# Mutating a minibinder against a YgjP-like metallopeptidase domain

The target is an archaeal protein containing a YgjP-like metallopeptidase domain.

Target sequence: MTPDEVHELVSRWAKELGVYPKRVRFQKMKYKWASASSKGTLTFSVDILELPYEVVEYIVVHELIHIKVGSPRHNRLFRALLSSYIPDWQALQRELMSYSSPGGIQE

Starting minibinder, 87 residues: SPSSPYWTPAERDIETIIDFLKLPLPAQEALRRLAREGFEDSDESVRRLIEILKGFGLSRERILEAFIEVGHFKEAAIEEMLDKVFQ

Predicted starting complex, target first:
């Protein structure tokens, strides 16, 4: 994927979820795939650009739901929203874990 | 506390870990202090978090489960640091 494709994905899902992130950024992150700041900035690891579209979509929706809920916790509302918008999220999370090898995507 | 987002990304991750592990108050205070002092995407920050949790008696497996519960950590990178701390 390209950064522009991730921006488009964020824009489409932000409208769907009724959230308005301020900015989308990319940077090298060793321990995280993504994060969101209190200012509404979404930060993605550059490593997500090598992931399949559906896995990136899961990451994007995960971060946007954190913004929507505004809670520091993965409460039942967070889980209910995630399941509603991405019913297969558990399979995508397992796929994402297969890409967590040191040094990025291998084999 | 107002209507704006009232926590940083670090505070969000830390609060999810606290809630998932049902940590006693001393452990909660230690983790919240770490978030206030600056929890970054760095070896030092991740090592300190794991060392605090280990110091409160949590197993490697239980700590890994907490990072997985947060949902946006790279599992293999966390496992590598856990191996260093628990070796």
């Amino acid at each position: 994927m390209t950064p522009d494709e991730v921006h488009e994905l964020v824009s489409r899902w932000a409208k769907e979820l009724g959230v308005y992130p301020k900015r989308v950024r990319f940077q090298k992150m060793k321990y995280k795939w993504a994060s969101a700041s209190s200012k509404g900035t979404l930060t993605f690891s550059v490593d997500i650009l090598e992931l399949p579209y559906e896995v990136v979509e899961y990451i994007v929706v995960h971060e946007l739901i954190h913004i929507k809920v505004g809670s520091p916790r993965h409460n039942r509302l967070f889980r209910a929203l995630l399941s509603s918008y991405i019913p297969d999220w558990q399979a995508l999370q397992r796929e994402l874990m297969s890409y967590s090898s040191p040094g990025g995507i291998q084999e | 506390s107002p209507s704006s987002p009232y926590w940083t990304p670090a505070e969000r991750d830390i609060e999810t870990i606290i809630d998932f592990l049902k940590l006693p108050l001393p452990a909660q205070e230690a983790l919240r202090r770490l978030a206030r002092e600056g929890f970054e995407d760095s070896d030092e920050s991740v090592r300190r978090l794991i060392e605090i949790l280990k110091g409160f008696g949590l197993s490697r497996e239980r700590i890994l489960e907490a990072f997985i519960e947060v949902g946006h950590f790279k599992e293999a990178a966390i496992e590598e640091m856990l191996d260093k701390v628990f070796q």

The site spans the target's loop from M29 to W33, the strand after it, a helix bearing H62, E63 and H66, the loop around P72, and the region near M97. All structures and changes in binding described here are computed, not measured. Each step makes one binder mutation in the parent sequence, the best design up to that point, and is compared with it.

## Step 1: A76M

Binder A76, in helix 5, lies against target S100, S101 and P102, with a backbone hydrogen bond to S100. What does methionine do here?

Prediction: Binding is essentially unchanged. M76 touches only S100 and loses the hydrogen bond, so the longer side chain seems to offer no net gain. The parent keeps alanine.

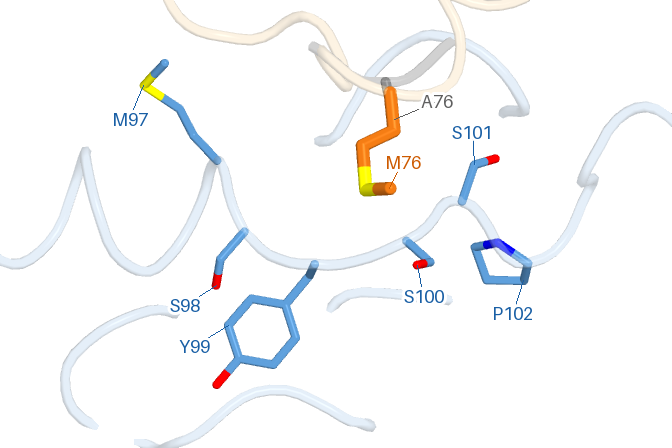
A76M near target S100, S101 and P102, with the old side chain gray, the new one orange and target residues blue. Only one of the repeated predictions is pictured each time, with dashes for its possible hydrogen bonds; a bond that most other predictions lack is treated as absent in the text.

## Step 2: K74E

Binder loop residue K74 packs along target K30 to W33, hydrogen-bonds to the backbones of M29 and Y31, and forms a salt bridge with D47. What if its charge is reversed?

Prediction: The mutation is computed to be unfavorable and is dropped. E74 keeps the Y31 bond but loses the M29 bond and puts a negative charge beside D47. Repulsion probably replaces attraction.

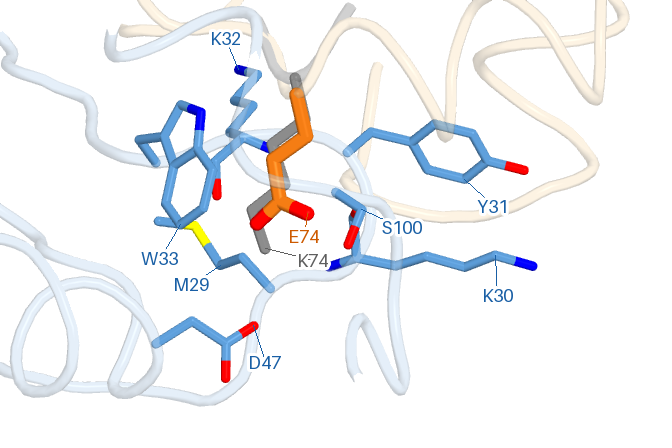
K74E with target M29 to W33 and D47.

## Step 3: T16I

Binder T16, in helix 1, hydrogen-bonds to the backbone of target P72. How does isoleucine, also branched but lacking a hydroxyl, compare?

Prediction: Binding is improved, and T16I enters the parent sequence. I16 packs against target P72 and H74, while binder E69 gains a hydrogen bond to H74. Covering these rings with a nonpolar side chain is likely worth more than the lost bond.

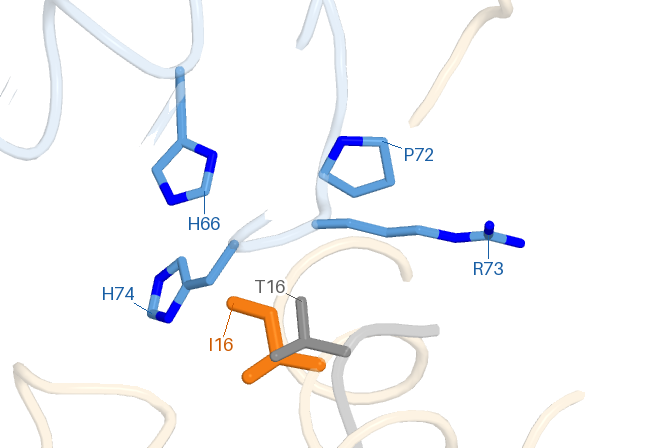
T16I beside target P72, R73 and H74.

## Step 4: I68K

Binder I68, in helix 4, rests on target M97. What happens with a charged lysine?

Prediction: Binding stays about level, so I68 remains. K68 still reaches M97, perhaps because its hydrocarbon stem can stand in for isoleucine.

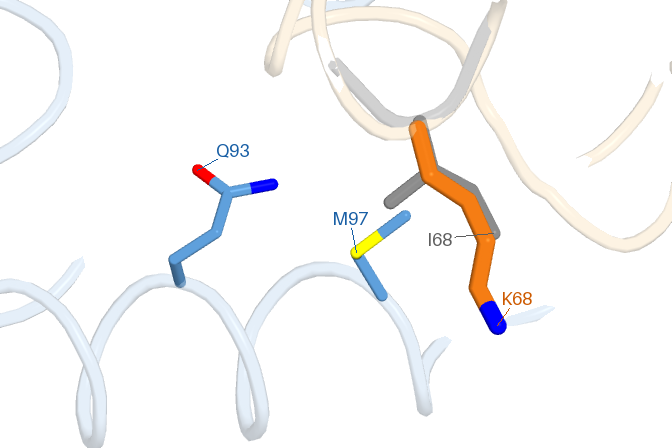
I68K near target Q93 and M97.

## Step 5: S4N

Binder S4, in the opening loop, has no lasting contact with the target. Does asparagine make a difference?

Prediction: Binding is effectively the same. N4 only grazes target G70 and P72, apparently too lightly to matter, and is not kept.

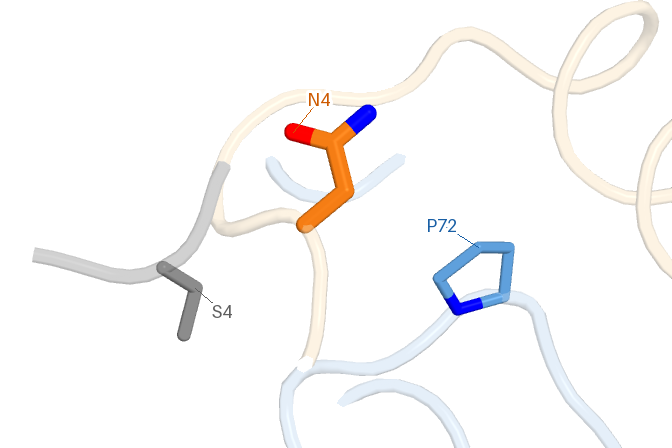
S4N near target P72, with the old binder laid onto the new pose.

## Step 6: A77L

Binder A77, in helix 5, touches target Y31. What comes of a bulkier leucine?

Prediction: There is no clear change in binding, and alanine stays. L77 reaches target K30 as well as Y31, and a few contacts form elsewhere, but binder M81 leaves Y31. The gains and the loss may cancel.

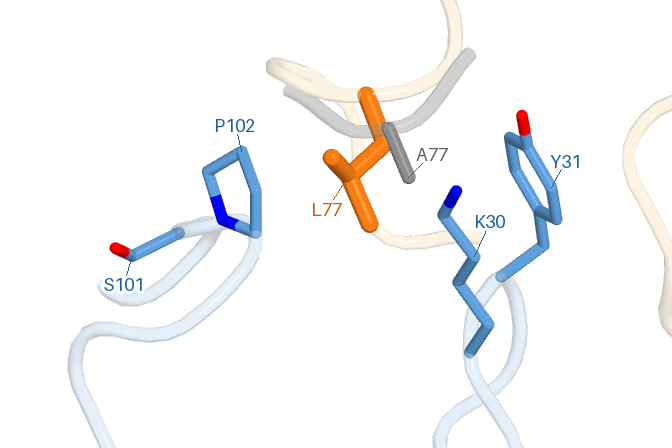
A77L with target K30, Y31, S101 and P102.

## Step 7: K74L

Binder K74 lies along target Y31 to W33, bonding to the M29 backbone and pairing with D47. How does uncharged leucine fare?

Prediction: Binding is reduced, so the parent keeps lysine. L74 preserves the packing and the Y31 backbone bond, and also touches target S101, but the M29 bond and the salt bridge disappear. Since leucine brings no repulsion, losing lysine's amino group seems costly in itself.

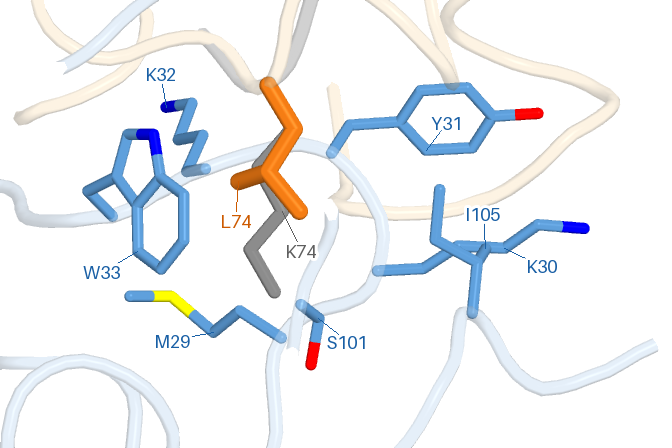
K74L among target M29 to W33 and S101.

## Step 8: K74H

Histidine is polar and can donate hydrogen bonds. What if it replaces binder K74, the partner of target M29 and D47?

Prediction: This mutation is computed to be unfavorable and is set aside. Binder H74 touches target D47 and bonds to the K32 backbone, yet makes neither the salt bridge nor the M29 bond. Binder M81 also loses target Y31. Taken together, the substitutions suggest that this position needs lysine's reach and positive charge.

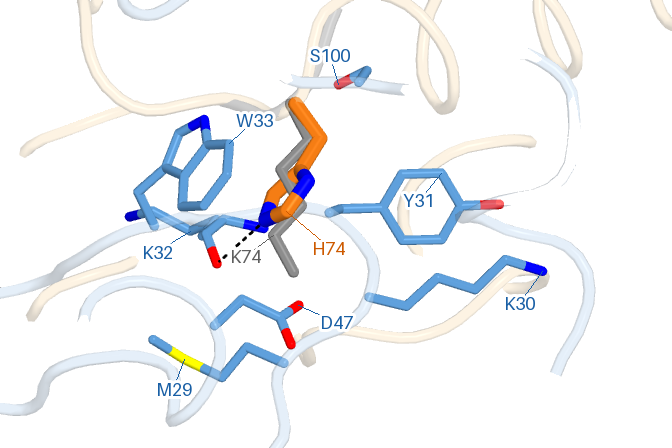
K74H with target M29 to W33 and D47.

## Step 9: I68T

Binder I68 leans on target M97. What is the effect of a smaller, more polar threonine?

Prediction: Binding is about unchanged, and the parent stands. T68 maintains the M97 contact. As lysine did too, this position appears tolerant of both size and polarity.

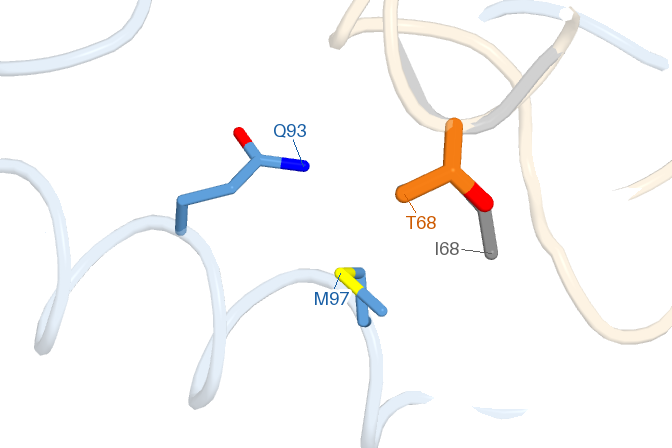
I68T beside target Q93 and M97.

## Step 10: R12I

Binder R12, in helix 1, forms a salt bridge with target E63 and packs against H66 and P72. What follows if it becomes isoleucine?

Prediction: The change is computed to be favorable, and R12I joins the parent sequence. The salt bridge goes, but I12 holds on to H66 and P72 and adds S37. Binder V70 and H72 gain hydrogen bonds to target H62 and A34, respectively, while binder W7 loses some packing. A compact nonpolar side chain may let the neighboring backbone settle more closely into the site.

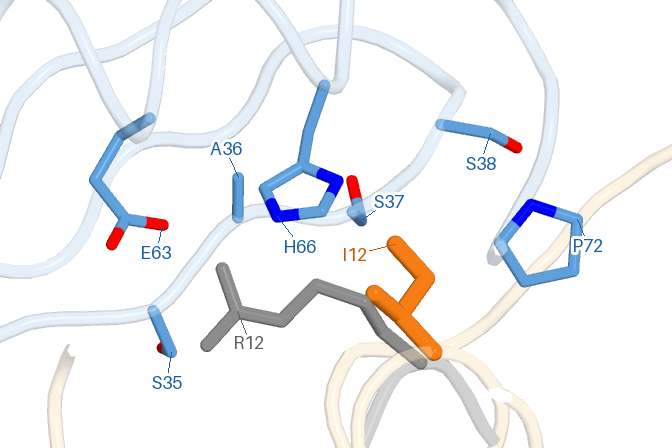
R12I with target S37, E63, H66 and P72.

## Step 11: E15L

Binder E15, also in helix 1, sits against target P72. How does a nonpolar leucine do in its place?

Prediction: Binding is reduced, and glutamate is retained. L15 still touches P72, and the only contact lost is between binder P9 and target S35. The contacts offer no clear explanation.

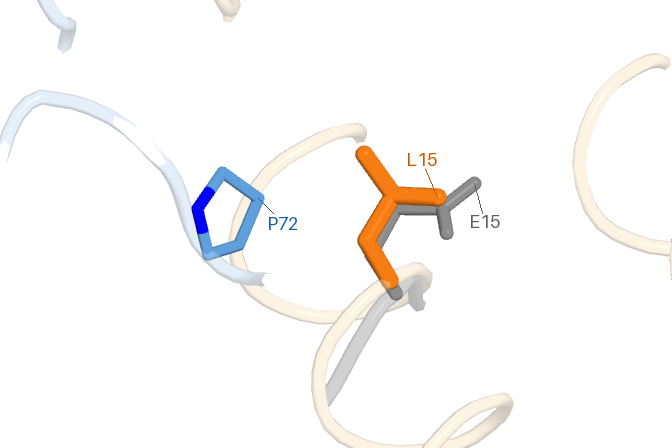
E15L next to target P72.

## Step 12: P9S

Binder P9, in helix 1, lies across target S35, A36 and S37. What does serine change?

Prediction: Binding holds roughly steady, so P9 stays. S9 touches only A36, and binder R32 comes near the like-charged target R73. Proline's broader contact seems dispensable.

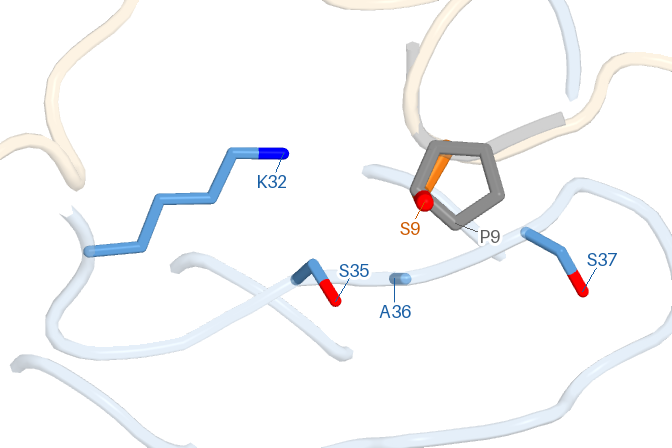
P9S against target S35, A36 and S37.

## Step 13: D13N

Binder D13, in helix 1, makes a salt bridge with target K32. What happens with asparagine, similar in shape but neutral?

Prediction: Binding is reduced, and the mutation is discarded. N13 still hydrogen-bonds to K32, but the charge pairing is gone. That is the likeliest cause, although contacts also shift elsewhere: binder W7 gains some, while Y6, I12 and E69 lose some.

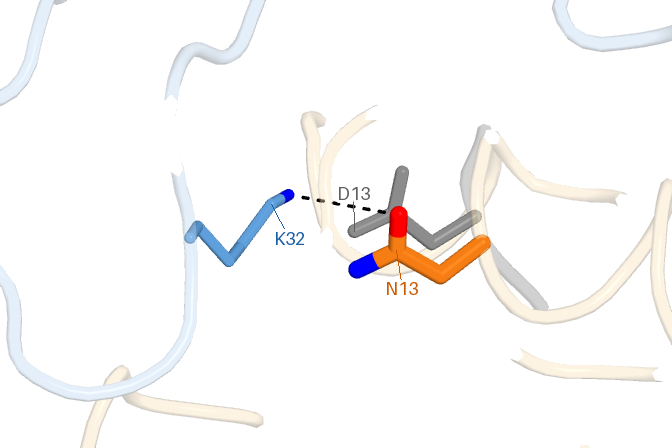
D13N facing target K32.

## Step 14: M81V

Binder M81, in helix 5, packs against target Y31. How does the shorter valine compare?

Prediction: Binding shows little change, and methionine remains. V81 still meets Y31, suggesting that either nonpolar side chain serves beside this ring.

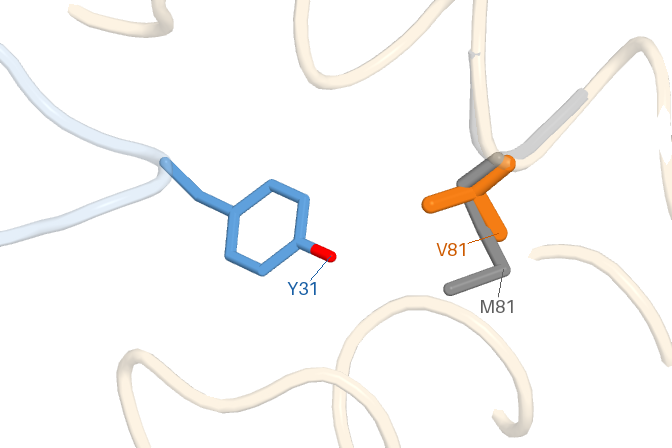
M81V beside target Y31.

## Step 15: E69P

Binder E69, in helix 4, hydrogen-bonds to target H74 through both backbone and side chain. What does proline do here?

Prediction: Binding is about the same, and E69 is kept. P69 has no persistent target contact, and binder I16 loses target H74. New contacts, including a salt bridge from binder E15 to target R73, may compensate.

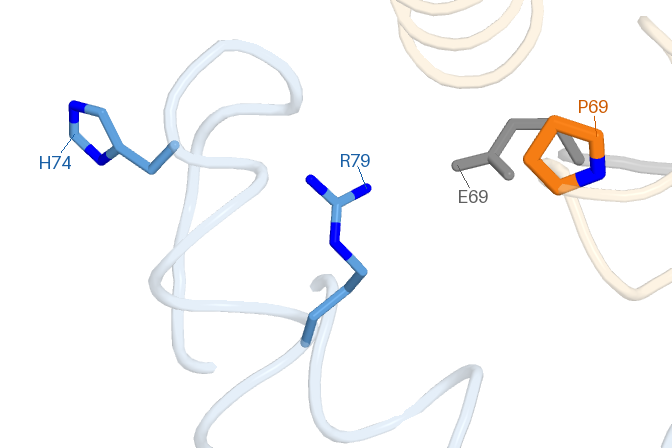
E69P near target H74 and R79.

## Step 16: E75I

Binder E75, in helix 5, rests against target M97. What if isoleucine takes over?

Prediction: Binding is improved, and E75I is carried into the parent sequence. I75 touches the same M97, with no new partners. A plausible reason is that methionine's nonpolar side chain is better matched by isoleucine than by a charged group that prefers water.

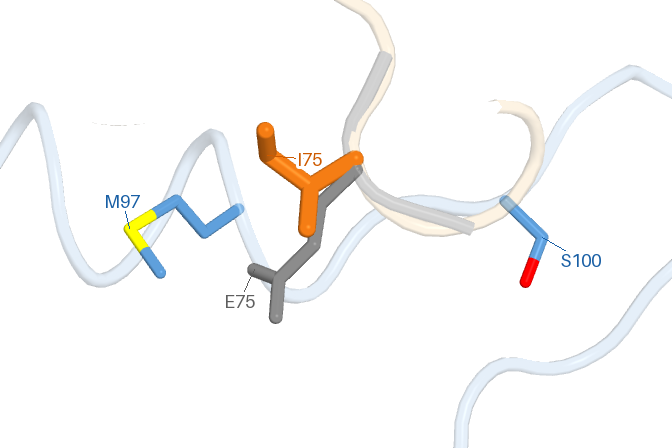
E75I with target M97 and S100.

## Step 17: Y6F

Binder Y6, in the opening loop, packs against target S37 and K39. Does removing its hydroxyl matter?

Prediction: The effect on binding is neutral, and tyrosine stays. F6 keeps both contacts, so the ring probably supplies what this position contributes.

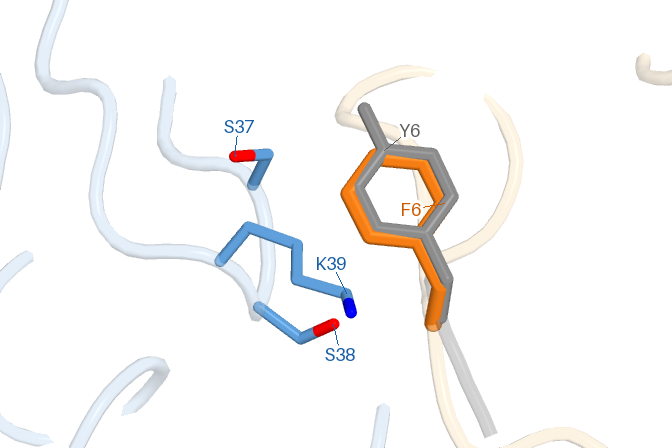
Y6F alongside target S37, S38 and K39.

## Step 18: D41M

Binder loop residue D41 packs against target M29 to Y31 and hydrogen-bonds to the backbone from K30 to K32. How does methionine fare?

Prediction: Binding is largely unchanged, and D41 remains. M41 gives up those hydrogen bonds and packs against Y31 and K32, while binder E69 loses a bond to target H74. Nonpolar contact may offset the losses.

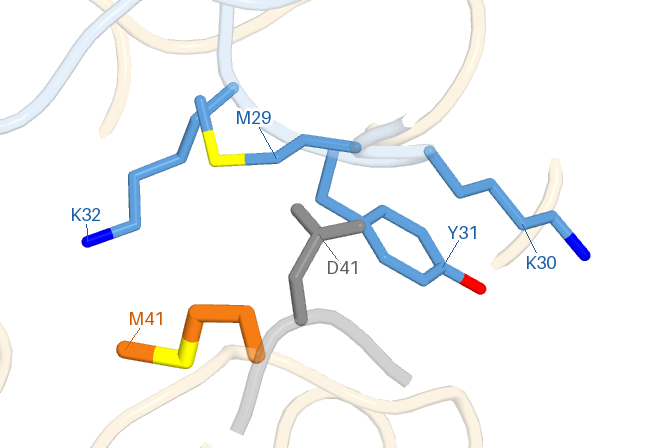
D41M with target M29 to K32.

## Step 19: V70I

Binder V70, in helix 4, hydrogen-bonds through its backbone to target H62. What does the slightly larger isoleucine bring?

Prediction: Binding barely moves, and valine is retained. I70 makes the same bond, which presumably depends little on the side chain.

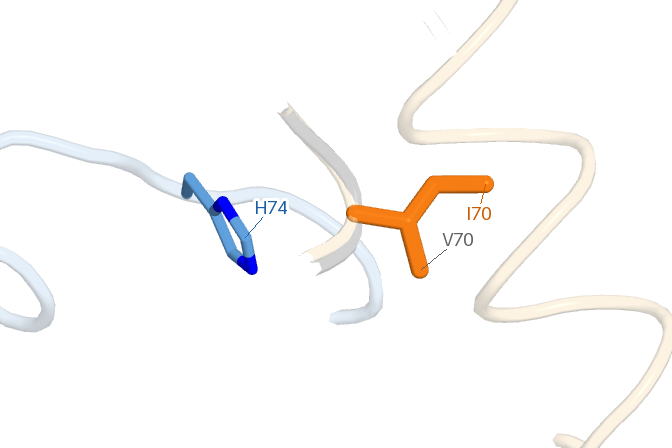
V70I near target H74.

## The resulting design

The best design is the parent from step 16, carrying T16I, R12I and E75I. Its predicted binding is far better than that of the starting design, and its interface is modelled with confidence.

Final sequence: SPSSPYWTPAEIDIEIIIDFLKLPLPAQEALRRLAREGFEDSDESVRRLIEILKGFGLSRERILEAFIEVGHFKIAAIEEMLDKVFQ

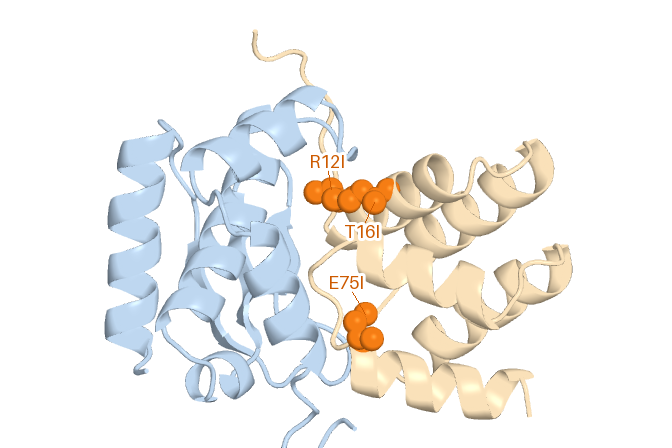
The whole final complex, with the target pale blue, the binder pale orange and side chains that differ from the start as orange spheres.

## What does this target want from a binder?

The predictions favor isoleucine at binder position 12, against target S37, H66 and P72; at 16, beside the target's P72 to H74 loop; and at 75, on target M97. They also favor two charge pairs: binder K74 with target D47, and binder D13 with target K32.

Around these, the modelled interface has binder D43, V46, F73, A77 and M81 gathered at target Y31, and binder H72 hydrogen-bonded to target W33, A34 and E63. Binder positions 4, 6, 9, 41, 68, 69, 70, 76, 77 and 81 accept the substitutions tried with little predicted change.

The predictions argue against replacing binder K74, neutralizing D13 or putting leucine at 15. Neither salt bridges nor nonpolar side chains help everywhere: the favored design gives up the bridge to target E63 for isoleucine, yet keeps those to K32 and D47.